# Design review of a nanobody against dUTP diphosphatase

The target was dUTP diphosphatase from Bacteria candidate phyla: MDLRVTKLDPRAVIPEYKTSLAACFDLTVIEDAIVPAHQQVLLRTGLGFGIPKEHAMLIFSRSSTFMKFGVILANGVGMIDSDYSGETDEIFLAVLNPGMDDVKIQAGSRVAQAMIIERPTMRFVEGPAEDINRGSFGTTGGHGAPGV

The starting binder was a nanobody (VHH): EVQLVESGGGVVQPGRSLRLSCAASGFTISRSFMHWVRQAPGKGLEWIGNIFNPRLLQYNPSLKSLVTISRDDSTNTLYLQMNSLRAEDTAIYYCARAPSGLLTTDPELIPFDYWGKGTLVTVSS

The site spanned several target strands and their neighbouring loops. The binder's CDR1 and CDR2 covered target Leu42, Arg44 and Phe92, with CDR2 reaching an acidic loop around target Asp89. CDR3 formed backbone hydrogen bonds with target Gln40 and Leu42. Residues are numbered sequentially along each chain, not by an antibody scheme, and all mutations were in the binder. Every structure and outcome here was computed, and none came from an assay.

Trial 1. With the starting design as parent (the best so far), p.Phe52Ser/p.Leu56Met/p.Leu102Tyr replaced two residues lying against target Phe92 and a leucine on target Pro36. The modelled interaction got weaker. No reliable pose emerged, but serine probably could not cover the surface that the Phe52 ring had.

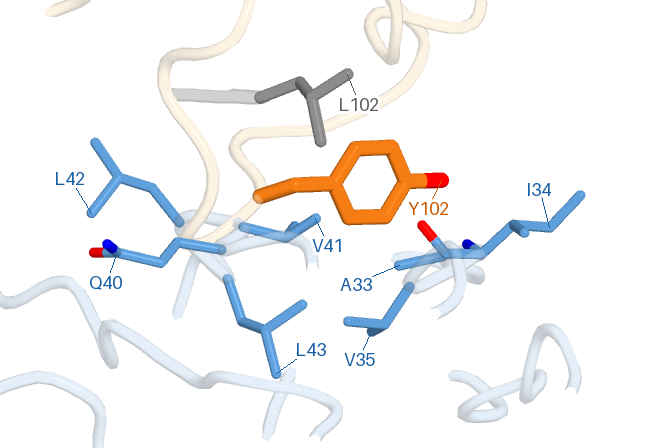
The p.Leu102Tyr mutation is overlaid on the parent's pose near target Ile34 and Val41, with the old side chain gray, the new orange and target residues blue. Throughout, dashed lines are the polar contacts of just the one model drawn; only those that persist from model to model count as bonds in the text.

Trial 2. The mutations p.Phe33Tyr/p.Ser100Glu/p.Leu103Phe changed two residues resting on target Leu42 and a serine grazing target Ala33 and Val41. Predicted binding weakened, and the variant's placement was uncertain. Extra bulk or charge may have suited this largely nonpolar patch poorly.

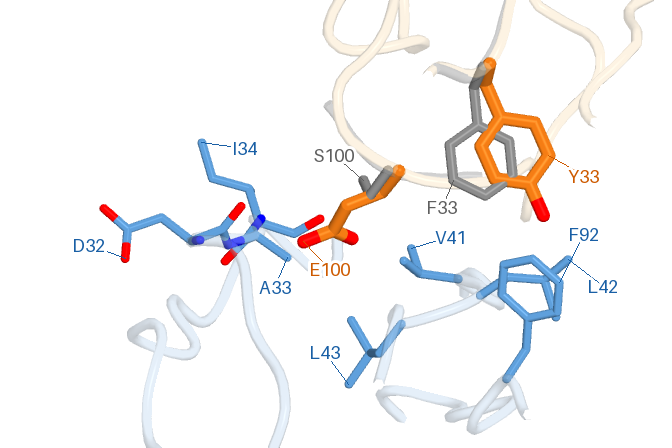
The p.Phe33Tyr/p.Ser100Glu mutations are overlaid on the parent's pose near target Ala33, Leu42 and Phe92.

Trial 3. In p.Phe33Met/p.Leu56Tyr/p.Gly101Tyr, the first two positions had covered target Leu42 and Phe92, while Gly101 had hydrogen-bonded to the backbone of that leucine. The result was a weaker modelled interaction with no dependable geometry. A ring in place of glycine might have kept the backbones apart.

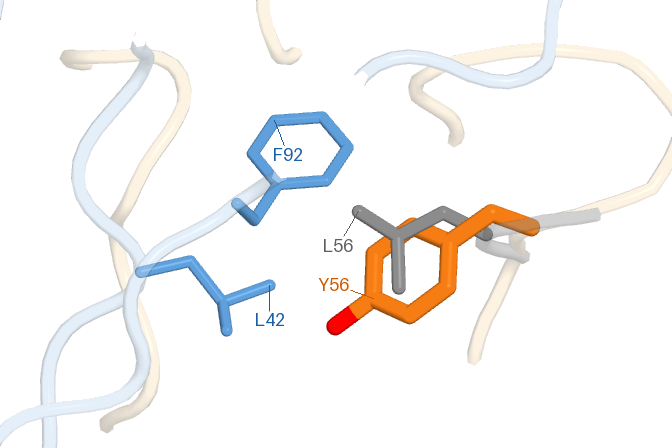
The p.Leu56Tyr mutation is overlaid on the parent's pose beside target Leu42 and Phe92.

Trial 4. The set p.Phe33Asn/p.Leu56Ile/p.Ser100Asn altered the same pair over target Leu42 and Phe92, plus the lightly engaged Ser100. The modelled interaction weakened. The new contacts could not be established, though a small polar amide was plausibly a poor substitute for the Phe33 ring.

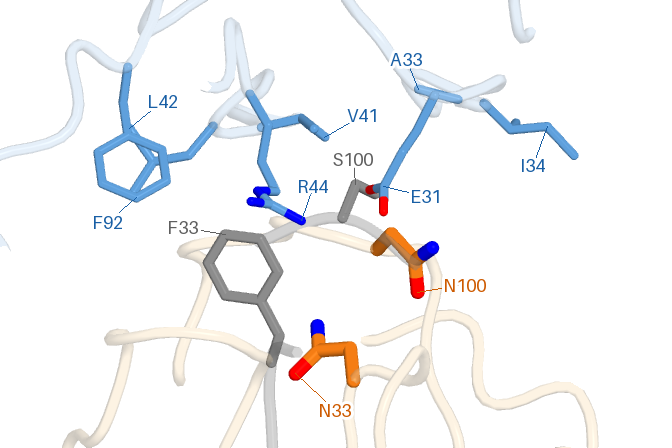
The p.Phe33Asn/p.Ser100Asn mutations appear with target Ala33, Leu42 and Phe92.

Trial 5. The mutations p.Arg31Gly/p.Gly101Ala/p.Leu103Tyr replaced residues whose backbones bonded to target Arg44, Leu42 and Gln40, respectively. Binding was predicted to be weaker, without a settled pose. Backbone bonds can survive substitution, but altered flexibility or crowding may have disturbed their alignment.

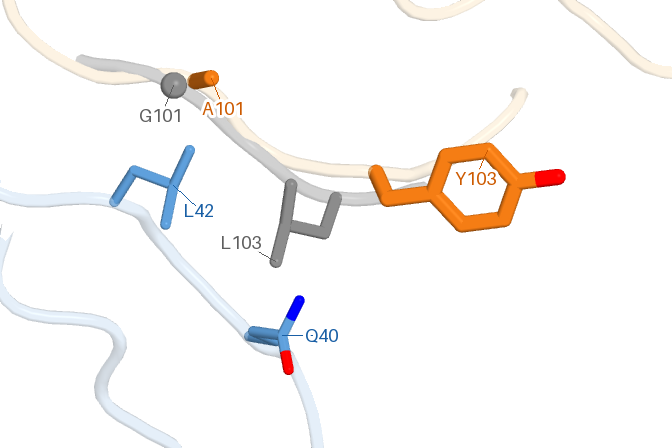
The p.Gly101Ala/p.Leu103Tyr mutations are drawn beside target Gln40 and Leu42.

Trial 6. With p.Phe33Val/p.Leu102His/p.Leu103Tyr, the changes fell on side chains contacting target Phe92, Pro36 and Leu42, respectively. The modelled interaction lost strength. The binder could not be placed reliably, so a loss of nonpolar packing was only a possible explanation.

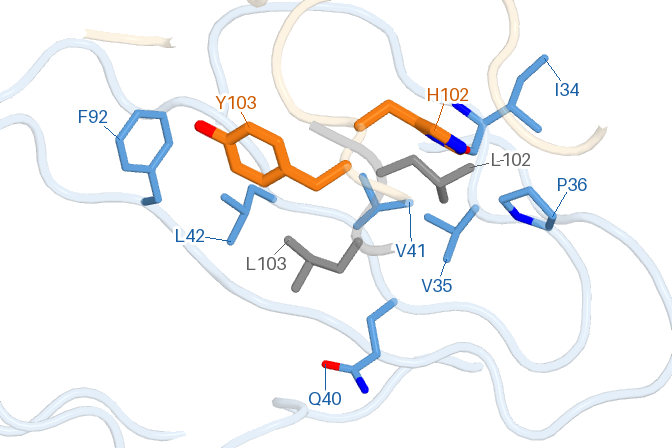
The p.Leu102His/p.Leu103Tyr mutations are overlaid on the parent's pose near target Pro36, Gln40 and Leu42.

Trial 7. Before p.Arg31Leu/p.Pro54Gln/p.Pro99Lys, Arg31 had contacted target Leu8 and Arg44, Pro54 had met target Thr88, and Pro99 had brushed target Glu31 and Asp32. The modelled interaction was essentially unchanged, and the parent stayed. Although the pose was uncertain, this suggested tolerant positions or effects that cancelled.

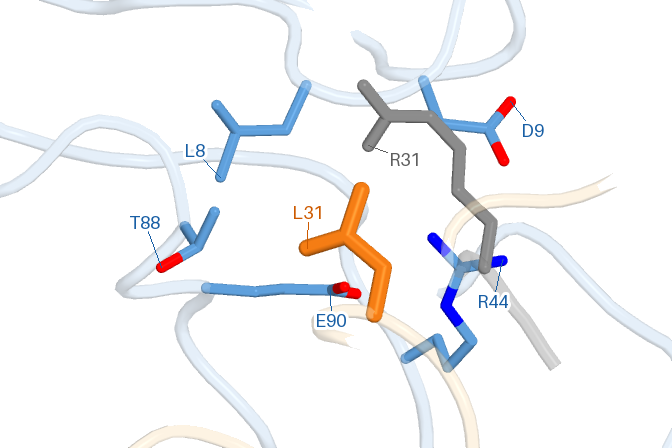
The p.Arg31Leu mutation appears with target Leu8, Asp9 and Arg44.

Trial 8. The set p.Arg31Gly/p.Leu56Ile/p.Gly101His changed partners of target Leu8, Phe92 and Leu42, respectively. A weaker modelled interaction followed, with no trustworthy structure. As in trials 3 and 5, a side chain at binder position 101 may have hindered backbone pairing.

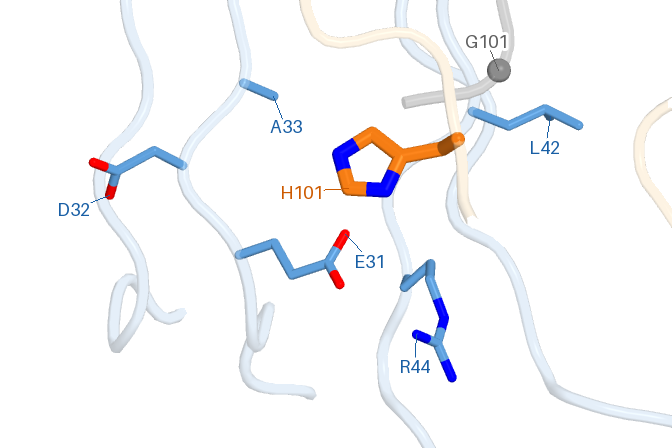
The p.Gly101His mutation is shown near target Glu31, Leu42 and Arg44.

Trial 9. The single mutation p.Thr105Asp put a negative charge at a CDR3 position with no persistent target contact. Predicted binding became weaker. The variant's pose was unresolved, and the contacts offered no explanation.

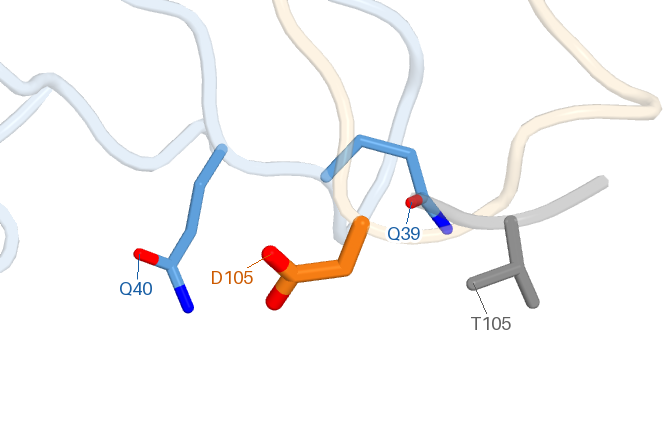
The p.Thr105Asp mutation is overlaid on the parent's pose near target Gln39 and Gln40.

Trial 10. The mutations p.Phe33Leu/p.Phe52Trp/p.Gly101Ser replaced both rings on target Arg44 and Phe92, along with the glycine paired to target Leu42. The modelled interaction got weaker, and no clear arrangement emerged. Both ring replacements were hydrophobic, so shape may have mattered, or the loss of glycine may have been enough.

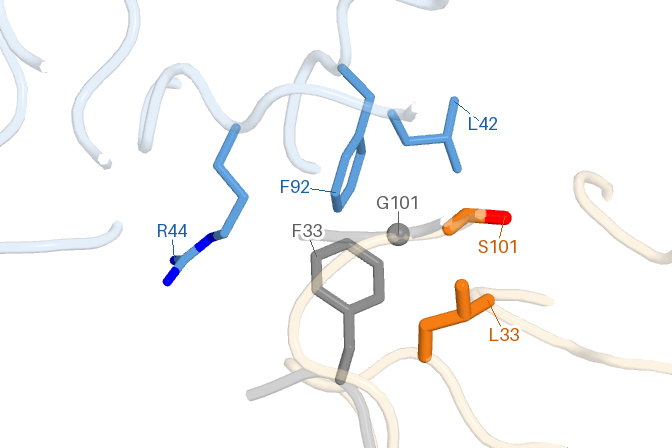
The p.Phe33Leu/p.Gly101Ser mutations appear with target Leu42, Arg44 and Phe92.

Trial 11. In p.Arg55Trp, tryptophan replaced an arginine that lay against target Tyr84 and formed a salt bridge with target Asp89. This weakened the modelled interaction. The new ring's position was uncertain, but a neutral side chain could not keep the salt bridge, which was the likely cost.

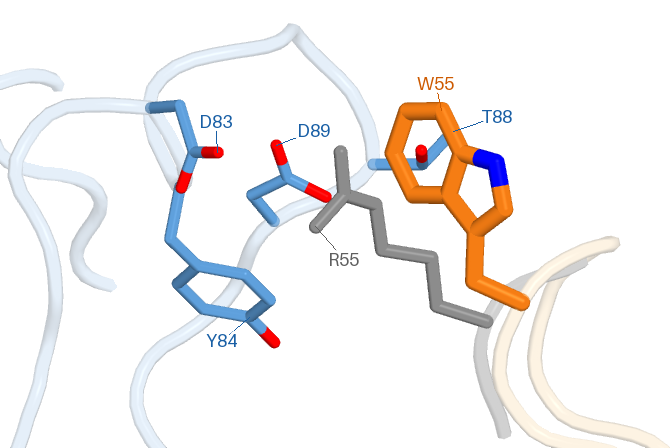
The p.Arg55Trp mutation is overlaid on the parent's pose beside target Tyr84 and Asp89.

Trial 12. The set p.Ser100Thr/p.Leu102Ile/p.Leu109Gly changed the serine skimming target Ala33 and Val41 and the leucines on target Pro36 and Gln39. The modelled interaction got stronger, and this variant became the parent. Thr100 settled against target Ala33 and Val41, whereas Ile102 and Gly109 made only glancing contacts and binder Leu103 lost its backbone bond to target Gln40. Threonine's added methyl group may have outweighed those losses, although it was never tested alone.

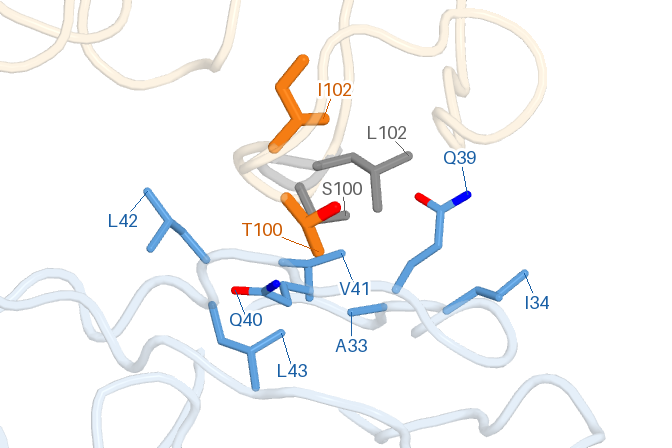
The p.Ser100Thr/p.Leu102Ile mutations are drawn with target Ala33, Gln40 and Val41.

Trial 13. In CDR2, p.Phe52Tyr/p.Pro54Leu/p.Leu56Tyr enlarged two residues on target Phe92 and a proline just reaching target Thr88. The modelled interaction became far weaker. No pose was reliable, but the tyrosines may have crowded the nonpolar centre or buried hydroxyl groups without partners.

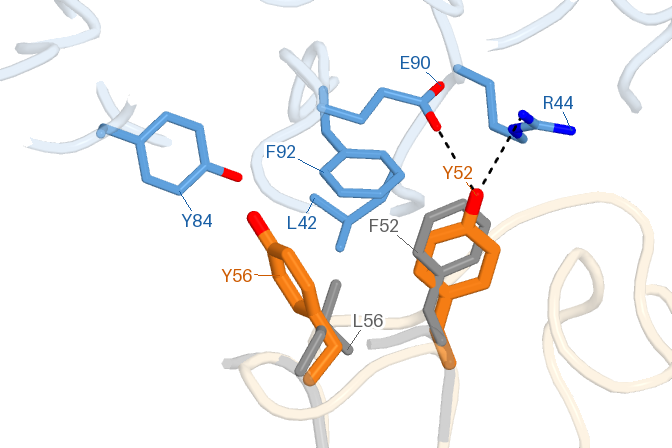
The p.Phe52Tyr/p.Leu56Tyr mutations appear with target Leu42, Arg44, Glu90 and Phe92.

Trial 14. The mutation p.Thr105Asp was applied to the current parent, where Thr105 still had no lasting target contact. Predicted binding weakened again. Asp105 found no steady partner either, while binder Arg55 lost its packing against target Asp89. An indirect effect was possible, but the mechanism was unclear.

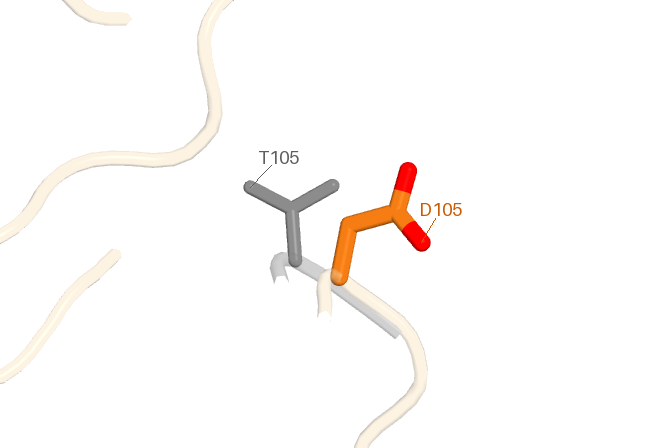
The p.Thr105Asp mutation is shown with no target residue close enough to draw.

Trial 15. On its own, p.Pro99Lys replaced the proline lightly touching target Glu31 and Asp32. The modelled interaction held about level, and the parent was kept. Lys99 lay against target Glu31 without forming a salt bridge, perhaps explaining why the complementary charge added little.

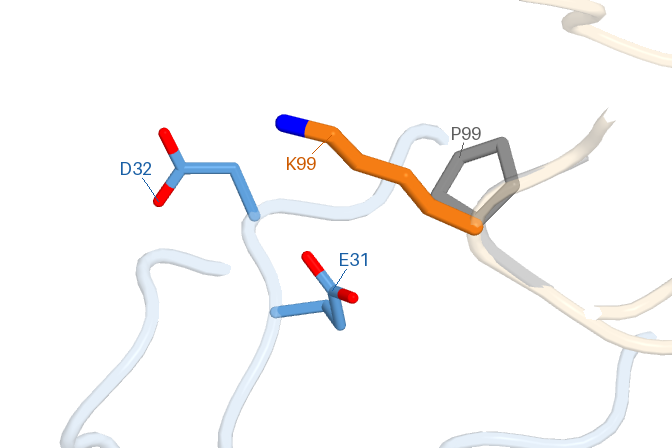
The p.Pro99Lys mutation is drawn beside target Glu31 and Asp32.

Trial 16. The mutation p.Pro111Leu changed a CDR3 proline in marginal contact with target Ile34. The modelled interaction grew far stronger, making this variant the parent. Leu111 packed against target Ile34 and Pro36, and binder Glu108 gained contact with target Gln39. The longer hydrophobic side chain probably covered surface that proline could not reach, and removing the ring may also have let the loop adjust.

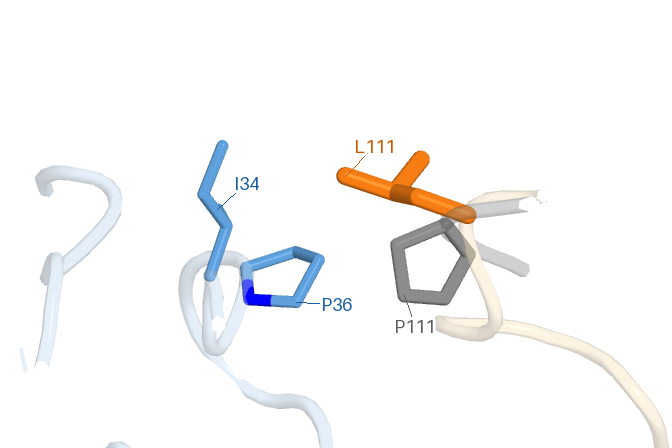
The p.Pro111Leu mutation appears with target Ile34 and Pro36.

Trial 17. The set p.Pro99Leu/p.Thr105Asp/p.Asp106Asn altered the proline grazing target Glu31 and Asp32 and two residues without stable target contacts. The modelled interaction strengthened, and all three mutations were kept. Contacts at these positions hardly changed. Elsewhere, binder Glu108 gained a hydrogen bond to target Gln39, while binder Pro54 and Leu111 lost packing on target Thr88 and Pro36, respectively. Neutralising Asp106 may have offset the charge of Asp105, which had twice been unfavourable alone, but no single mutation could be credited.

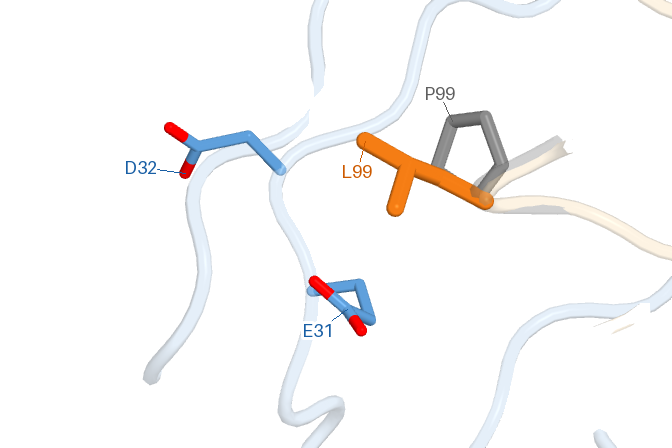
The p.Pro99Leu mutation is shown beside target Glu31 and Asp32.

The best design came from trial 17 and was predicted to bind far more strongly than the start, with a confidently modelled interface. It carried p.Pro99Leu/p.Ser100Thr/p.Leu102Ile/p.Thr105Asp/p.Asp106Asn/p.Leu109Gly/p.Pro111Leu, all in CDR3.

Its sequence was: EVQLVESGGGVVQPGRSLRLSCAASGFTISRSFMHWVRQAPGKGLEWIGNIFNPRLLQYNPSLKSLVTISRDDSTNTLYLQMNSLRAEDTAIYYCARALTGILTDNPEGILFDYWGKGTLVTVSS

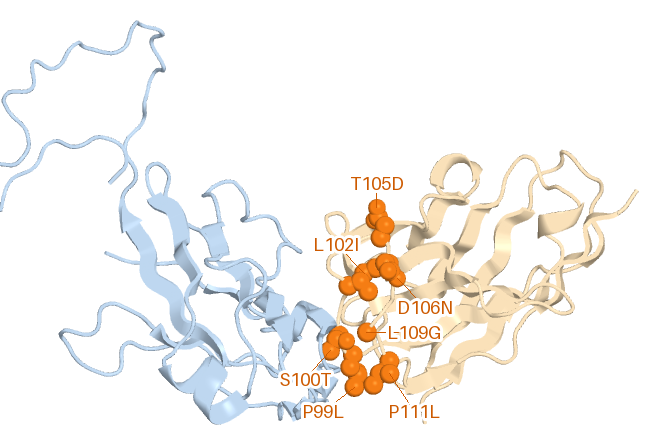
The whole final complex is shown with the target pale blue, the binder pale orange and side chains that differ from the start as orange spheres.

The predictions favoured a hydrophobic centre, with binder Phe33 and Phe52 on target Arg44 and Phe92, binder Leu56 on target Phe92, and binder Leu103 on target Leu42 and its neighbours. Polar contacts surrounded it: binder Gly101 paired with the backbone of target Leu42, binder Asn53 bonded to the backbone of target Thr88, and binder Arg55 supplied a positive charge for target Asp89. The clearest gain came from leucine at binder position 111 reaching target Ile34. The favoured design also placed the small, branched Thr100 on target Ala33 and Val41, and the hydrogen-bonding Glu108 on target Gln39.

The predictions disfavoured trading binder Arg55 for tryptophan and introducing Asp105 alone. Every variant that altered binder Phe33, Phe52, Leu56, Gly101 or Leu103 also had a weaker modelled interaction, although those mutations always came in groups. Overall, the predictions favoured preserving that centre and filling out loose CDR3 contacts with modest nonpolar additions.